# Side-chain replacements in a minibinder against a LAGLIDADG homing endonuclease

An arginine in a loop between two helices of the target met a pair of acidic side chains from the starting binder. The target was a LAGLIDADG family homing endonuclease from Thermococcaceae, and the binder an 89-residue miniprotein that engaged it with three helices.

Target sequence: MYYENDSTRSGRWSVEATSKELYLFLIRPREVLFDIAKLYPREFLRGFFDSEGCVCLDRKRKRAFISASNYDIGLLRFCKELLEDIGIESTIVLTKKKGSKAIIRGKEYRYTSDLYEIRISKLQSIRAFHVDIGFTIERKQKLLQSYLDYVTGRTFTL

Starting binder sequence: MLRPLSAASRDALARLLQLRIYRFKYGGGFDGFDAEDDDDAPPPFSADDFRRAIRRFFDRNPAAINRAVLAELVEVADEIERRRREERQ

Modelled complex:
Amino acid sequence: MYYENDSTRSGRWSVEATSKELYLFLIRPREVLFDIAKLYPREFLRGFFDSEGCVCLDRKRKRAFISASNYDIGLLRFCKELLEDIGIESTIVLTKKKGSKAIIRGKEYRYTSDLYEIRISKLQSIRAFHVDIGFTIERKQKLLQSYLDYVTGRTFTL
Amino acid sequence: MLRPLSAASRDALARLLQLRIYRFKYGGGFDGFDAEDDDDAPPPFSADDFRRAIRRFFDRNPAAINRAVLAELVEVADEIERRRREERQ
Repeated sequence: MYYENDSTRSGRWSVEATSKELYLFLIRPREVLFDIAKLYPREFLRGFFDSEGCVCLDRKRKRAFISASNYDIGLLRFCKELLEDIGIESTIVLTKKKGSKAIIRGKEYRYTSDLYEIRISKLQSIRAFHVDIGFTIERKQKLLQSYLDYVTGRTFTL
Repeated sequence: MLRPLSAASRDALARLLQLRIYRFKYGGGFDGFDAEDDDDAPPPFSADDFRRAIRRFFDRNPAAINRAVLAELVEVADEIERRRREERQ
């Protein structure tokens, strides 16, 4: 529980009421939240990639790509649609089949569902993602910026 | 009629969707793995788990969500639900 200073100091009930209303917003039907996302696709995609995404390095090719993994193929297809509407190309690939083995911290597990990954690989699409969506998480945004600086510096001739 | 969200509400929306994506992740994925071999496993994602996640979000982002922002988001959601109900009838 917090108190905020001055005009925002409202006491305990305001914090508790806001938390309840936030909960009720977040448990609305998936299709309602997707319809909101269609109105604000950049904000939705930023939140999604902040949560699930990474800037992945391909050291062999000296390239990076933006990716996010999720078991929900419908969510990834929705993200792909939103990206396409913004002019950003992406692909979805199956990365782990149901029943395949993983070893995590020395313990064996099996995937209970197919795991998918959405990827943004074309340089033009990565540039567009950086400008139009971006990461709020500083580490991810700095890594993306560093890659784009590298590629830009590598392609210039004097 | 839907009014455009304010800049503050658009920023809040980006942060809020991290919480909803969290629910999707636990509700349909890798963690179903534990349920395969554990008869005493808790539900995949209880209402209490979700309330705890919301509390943590609010604690980490005390200025991101205020009454005005939440009112705008609720209004958009209510209007969309109203339109979808009308379409089904």

All structures and changes in binding came from computation, not experiment. Each candidate was made from the running best, initially the starting binder, and compared with it.

## E to I at position 81 and R to A at position 84

In binder helix 3, E81 formed a salt bridge with that arginine, target R28, and touched target V32. Binder R84 lay against target E31 and paired with D35. The doubly replaced variant was predicted to be a far weaker binder than the running best and was discarded.

It could not be placed reliably on the target. Removing both salt bridges was a plausible cause, but the effects of the two replacements could not be separated.

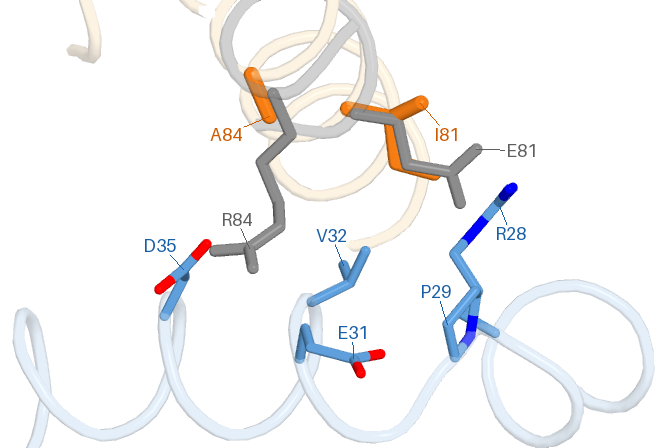
E to I at position 81 and R to A at position 84 near target R28, E31, V32 and D35, with old side chains gray, new ones orange and target residues blue. Only one of the repeated predictions is pictured each time, with dashes for its possible hydrogen bonds; a bond that most other predictions lack is treated as absent in the text.

## I to F at position 21

I21, in binder helix 1, rested against target F48 and E52. The predicted effect of phenylalanine on binding was favorable, and this candidate became the running best.

The ring reached target L33, F34, F44 and L75, suggesting that it filled a hydrophobic recess better than isoleucine had. Binder R23 also gained a backbone hydrogen bond to target E52.

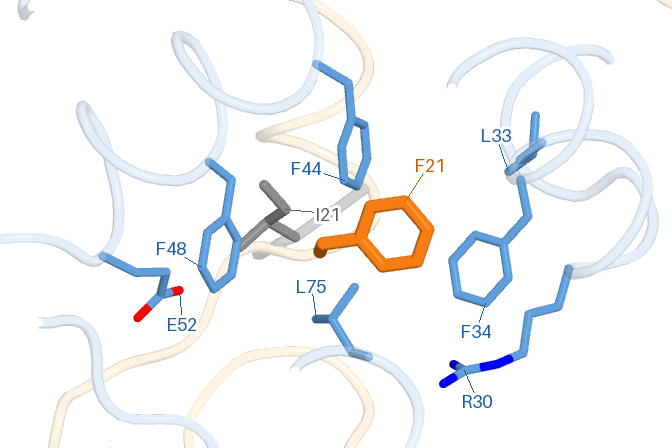
I to F at position 21, among target L33, F34, F44, F48, E52 and L75.

## R to N at position 10

R10, in binder helix 1, lay along target Y40 and formed a salt bridge with E43. For asparagine here, the model expected binding to fall sharply, so arginine stayed.

Binder N10 touched only target E43, the pose shifted, and binder L5 lost its backbone hydrogen bond to target Y40. The short, neutral amide probably lacked both the reach and the charge to secure this end of the helix.

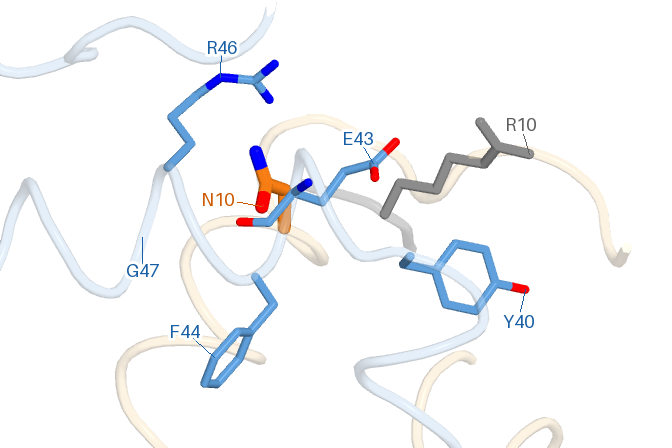
R to N at position 10, beside target Y40 and E43.

## E to D at position 81

This candidate shortened binder E81, the partner of target R28 and V32, by one methylene group. Should aspartate be adopted, the prediction ran, the target would be held more weakly. Glutamate was retained.

Aspartate preserved both contacts, including the salt bridge, although binder R20 lost a hydrogen bond to the backbone of target R28. Charge alone seemed insufficient, and the longer glutamate may have allowed better geometry.

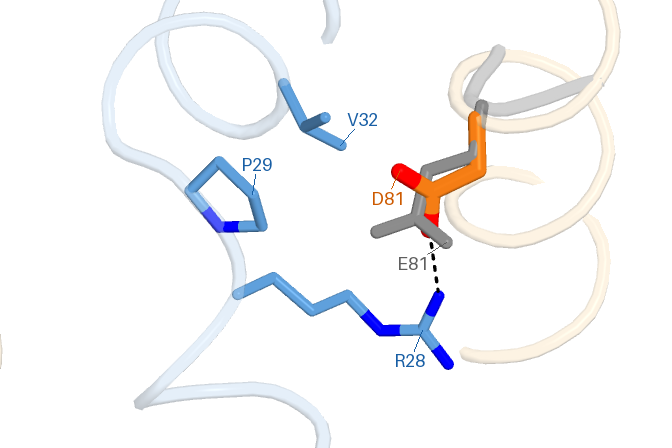
E to D at position 81, beside target R28, P29 and V32.

## A to L at position 41

A41 sat in a binder loop without any consistent target contact. With leucine installed, the design was predicted to be an equivalent binder, and the replacement was not kept.

Leucine found no lasting partner either, so its extra hydrophobic surface presumably went unused.

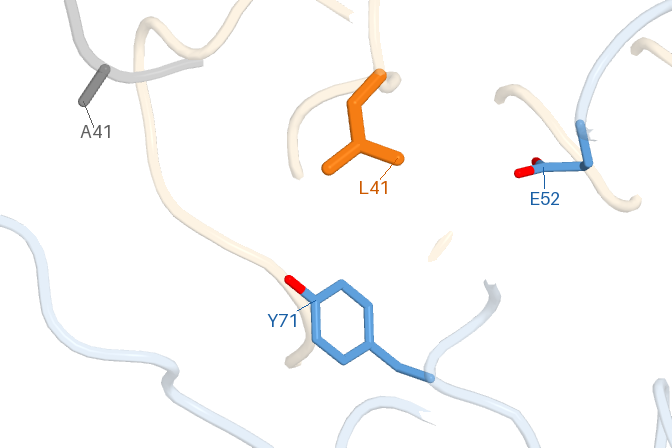
A to L at position 41, with target E52 and Y71 and the old binder overlaid on the new pose.

## D to S at position 38

D38, in the same binder loop, also lacked a regular partner on the target. The serine variant was predicted to be about level with the running best in binding and was set aside.

Serine remained unengaged. Contacts came and went elsewhere, apparently with little net effect.

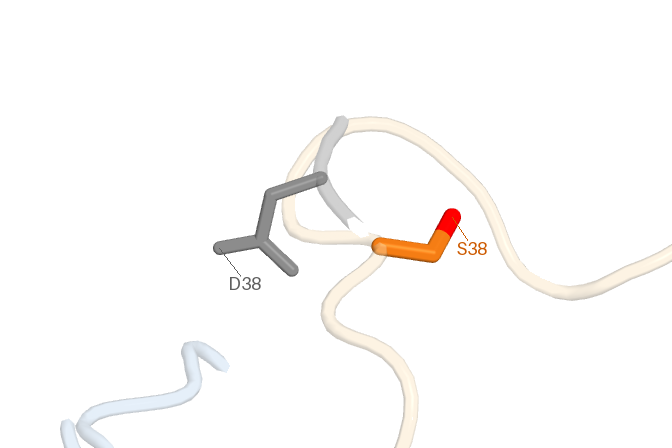
D to S at position 38, with the old binder overlaid on the new pose and no target residue near enough to draw.

## D to M at position 59 and E to F at position 81

D59, in binder helix 2, grazed target Y2 and Y3, while binder E81 paired with target R28 and touched V32. The computed effect of these replacements on binding was strongly detrimental, and neither was kept.

Methionine made no persistent contact, and phenylalanine kept target V32 but could not form the salt bridge. That loss fitted the earlier evidence favoring glutamate at position 81, although position 59 may have contributed.

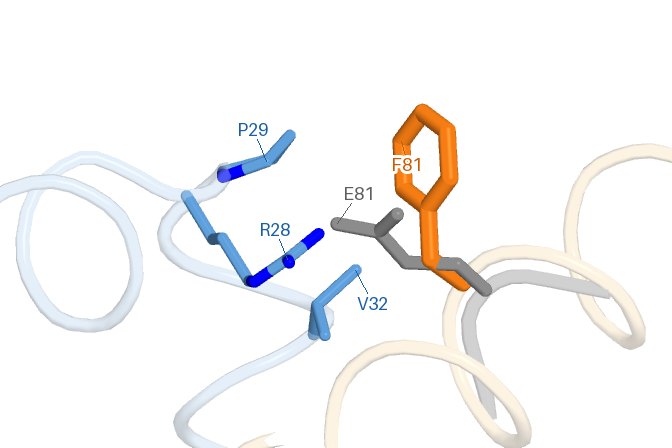
E to F at position 81, beside target R28, P29 and V32.

## L to F at position 17 and V to N at position 74

L17, in binder helix 1, contacted target L33 and F44. V74, in binder helix 3, only brushed target F25 and R28. For this pair, the model expected binding to rise, and both joined F21 in the running best.

In a shifted pose, binder F17 retained leucine's partners and added target I36, A37 and E43. Binder N74 lay against target F25 and hydrogen-bonded to R28 and the backbone of E21. Fuller hydrophobic packing and new polar bonds could each have helped, but neither replacement was tried alone.

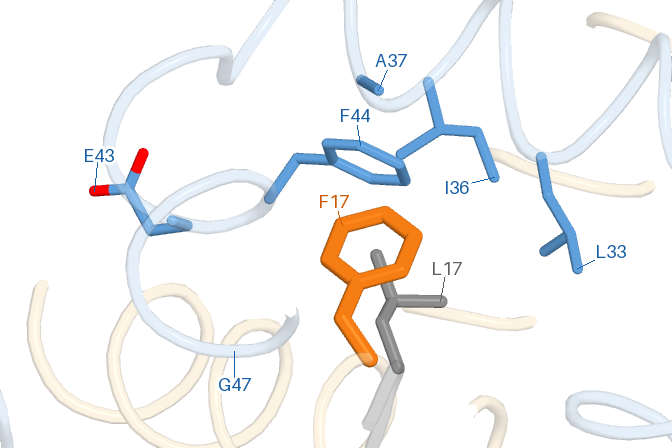
L to F at position 17, among target L33, I36, A37, E43 and F44.

## R to W at position 10

Binder R10 still touched target Y40 and paired with E43. Were tryptophan adopted, the target was expected to be held far more weakly, so the running best stood.

The indole touched both residues but offered no salt bridge. The binder shifted, and its L5 again lost the hydrogen bond to target Y40. Together with the asparagine result, this suggested a need for a long, positively charged side chain that bulk could not satisfy.

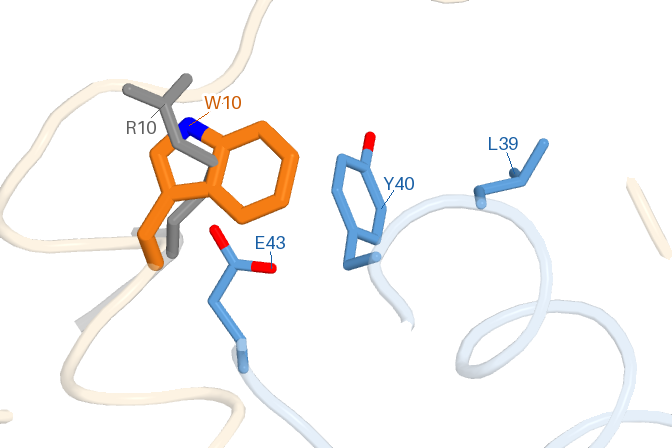
R to W at position 10, beside target L39, Y40 and E43.

## F to L at position 58 and A to E at position 64

F58, in binder helix 2, leaned on target M1 and Y3, whereas binder loop residue A64 had no settled contact. With both replacements installed, the model anticipated an equivalent binder, and neither was carried forward.

The pose moved, leucine met target T18, and glutamate stayed free. The aromatic contact with the target's amino terminus therefore appeared dispensable.

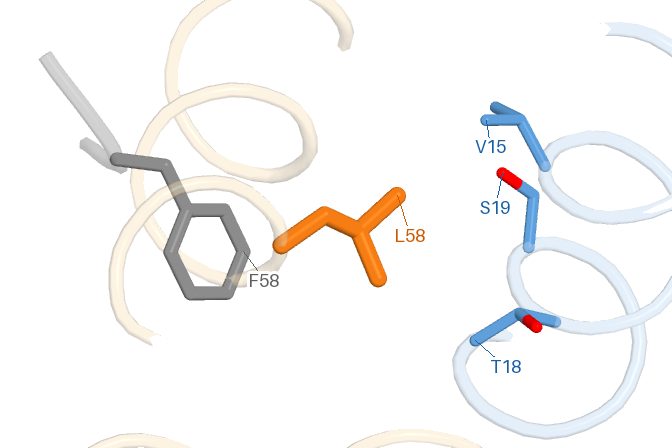
F to L at position 58, near target V15, T18 and S19, with the old binder overlaid on the new pose.

## P to S at position 62

P62 lay in the loop between binder helices 2 and 3, without sustained target contact. The serine variant was predicted to be a weaker binder than the running best and was dropped.

Serine was equally unengaged, so local contacts did not explain the result. The pose shifted, however, separating binder Q18 from target S51 and binder L19 from target L26. Proline restricts the backbone and may have helped orient the helices.

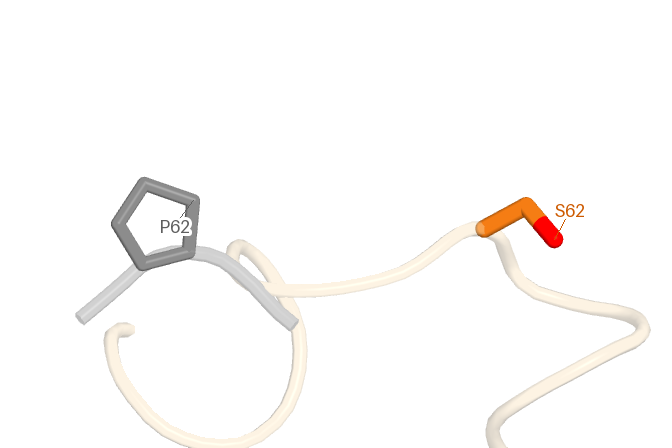
P to S at position 62, with the old binder overlaid on the new pose and no target residue within drawing range.

## R to K at position 84

Binder R84 touched target E31 and formed a salt bridge with D35. The predicted effect of lysine on binding was neutral, and arginine remained.

Lysine maintained the bridge and lay against target E31, V32 and D35. Either long, basic side chain seemed to suit this acidic patch.

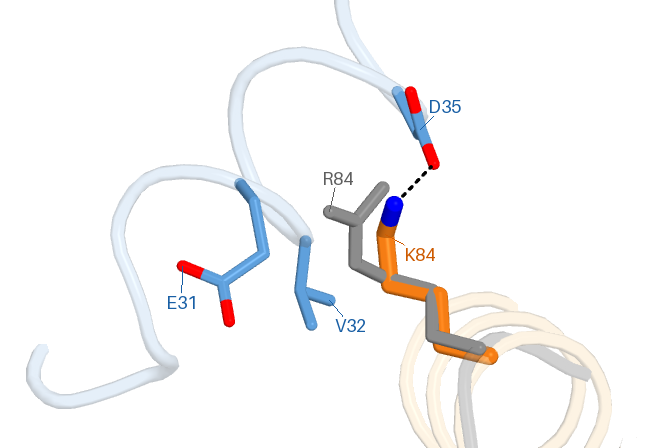
R to K at position 84, beside target E31, V32 and D35.

## F to Y at position 33 and A to P at position 63

Both positions lay in binder loops, where F33 skimmed target Y71 and D72 and A63 had no regular partner. For these replacements, the model expected binding to hold, and the running best was unchanged.

Although the pose shifted, neither new residue engaged the target consistently, which probably explained the tolerance.

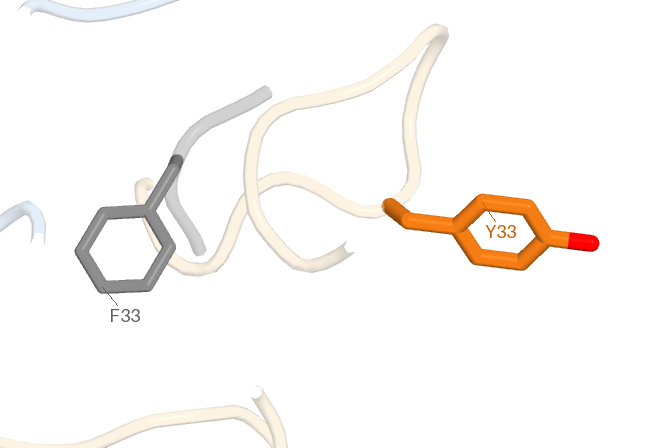
F to Y at position 33, with the old binder overlaid on the new pose and no target residue close enough to show.

## F to W at position 33 and F to L at position 45

Binder F33 had only its glancing contact with target Y71 and D72, while binder loop residue F45 rested on target Y23. Should both replacements be adopted, the model indicated, the target would be held about equally tightly. Neither was retained.

The pose shifted and neither new side chain made a lasting contact, suggesting that the loop's packing against target Y23 contributed little.

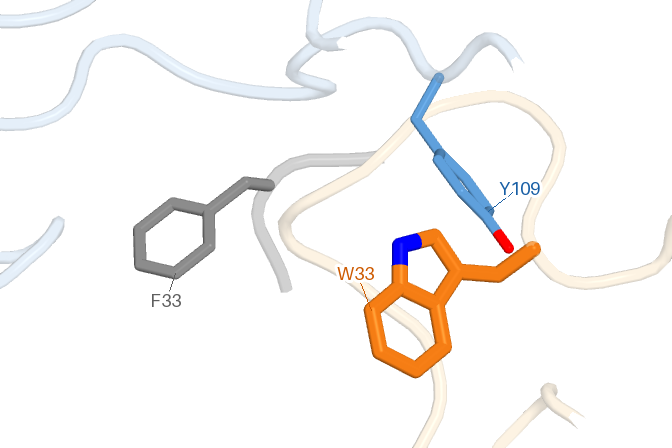
F to W at position 33, with target Y109 and the old binder overlaid on the new pose.

## A to G at position 14 and I to V at position 65

A14, in binder helix 1, sat against target E43, and binder loop residue I65 grazed target W13. With glycine and valine installed, the design was predicted to be an inferior binder and was not pursued.

In the altered pose, glycine only brushed target E43, R46 and G47, and valine lightly met target T18. Glycine removes a methyl group and tends to destabilize helices, a plausible cause, though a role for valine could not be excluded.

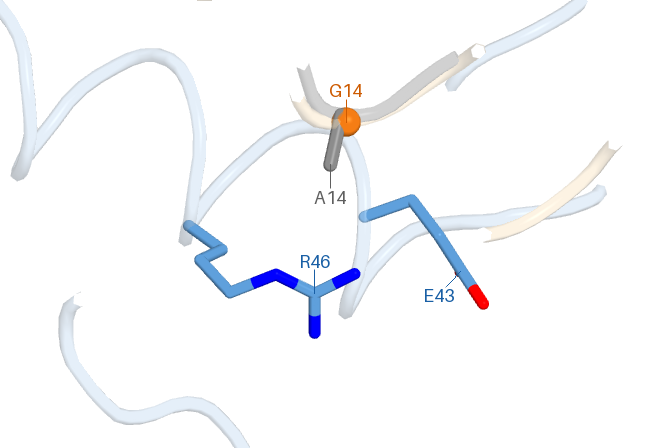
A to G at position 14, beside target E43 and R46.

## F to W at position 33 and L to W at position 70

Binder F33 lay at the fringe of target Y71 and D72, while L70, in binder helix 3, contacted target E21 and L22. The double tryptophan variant was computed to be a weaker binder than the running best and was discarded.

Binder W33 reached target Y109. Binder W70 kept leucine's partners, added target F25 and hydrogen-bonded to E21. However, the pose shifted, and binder N74 lost its own contacts with target E21 and F25. Because W33 had been tolerated in another pairing, crowding by W70 was the likelier, though unproven, explanation.

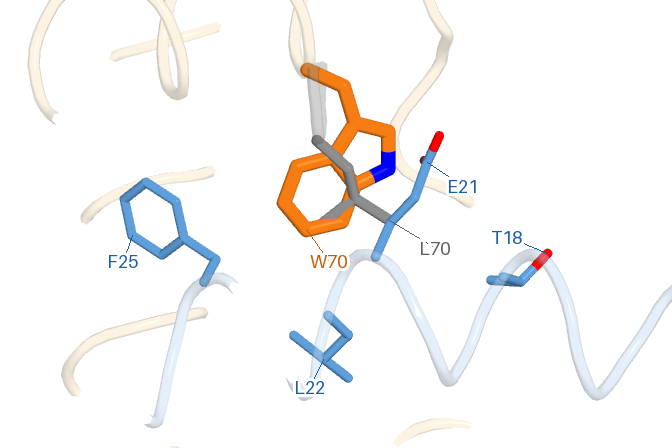
L to W at position 70, among target T18, E21, L22 and F25.

## N to M at position 66 and A to E at position 77

Binder loop residue N66 touched target D6, and A77, in binder helix 3, nestled against target F25 and R28. The predicted effect of the pair on binding was severely detrimental, and both were rejected.

Methionine merely grazed target T18. Glutamate formed a salt bridge with target R28 and touched V32, but left F25. The binder moved, and its L5 lost the hydrogen bond to target Y40. A larger, charged residue may have fitted poorly in alanine's space, although its effect was not isolated.

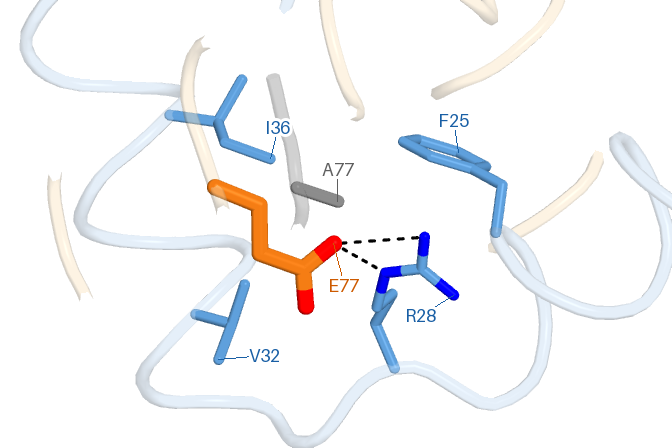
A to E at position 77, among target F25, R28, V32 and I36.

## A to V at position 63

Binder loop residue A63 had no stable contact with the target. For valine here, the model expected binding to stay about the same, and alanine was kept.

Valine just reached target M1 in a shifted pose, probably too marginal a contact to matter.

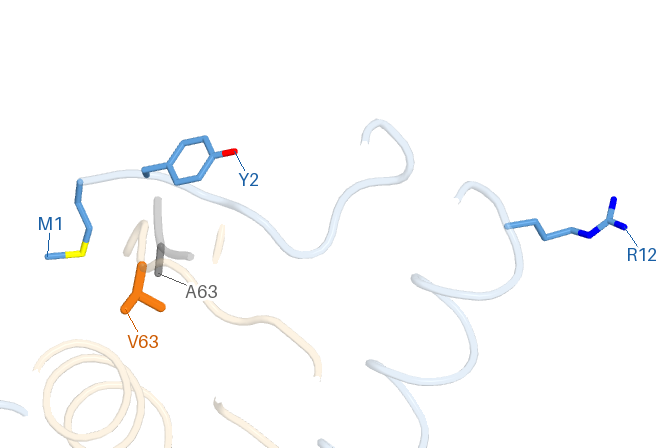
A to V at position 63, near target M1, Y2 and R12.

## The resulting design

The best design overall carried I to F at position 21, L to F at position 17 and V to N at position 74. It was predicted to bind far better than the starting binder, with a confidently modelled interface.

Final binder sequence: MLRPLSAASRDALARLFQLRFYRFKYGGGFDGFDAEDDDDAPPPFSADDFRRAIRRFFDRNPAAINRAVLAELNEVADEIERRRREERQ

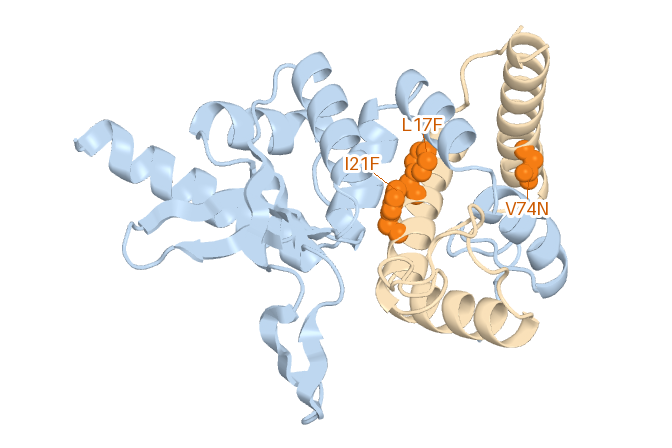
The final complex, with the target pale blue, the binder pale orange and side chains that differ from the start as orange spheres.

## What this target wants from a binder

In binder helix 1, the predictions favored phenylalanine at position 21, finally seated against target F44, F48 and L75. They also favored, as a pair, phenylalanine at 17 beside target L33, I36 and A37 and a hydrogen-bonding asparagine at 74 in helix 3, facing target E21 and R28.

Around these residues, they favored complementary charges with enough reach: arginine at binder position 10 for target E43, glutamate at 81 for target R28, and arginine or lysine at 84 for target D35. Most loop replacements made little predicted difference, but proline at 62 was worth preserving.

The predictions argued against neutral residues at binder position 10 and a shorter acid at 81. On the less certain evidence of paired replacements, they also disfavored hydrophobic residues at 81, glycine at 14, tryptophan at 70 and glutamate at 77.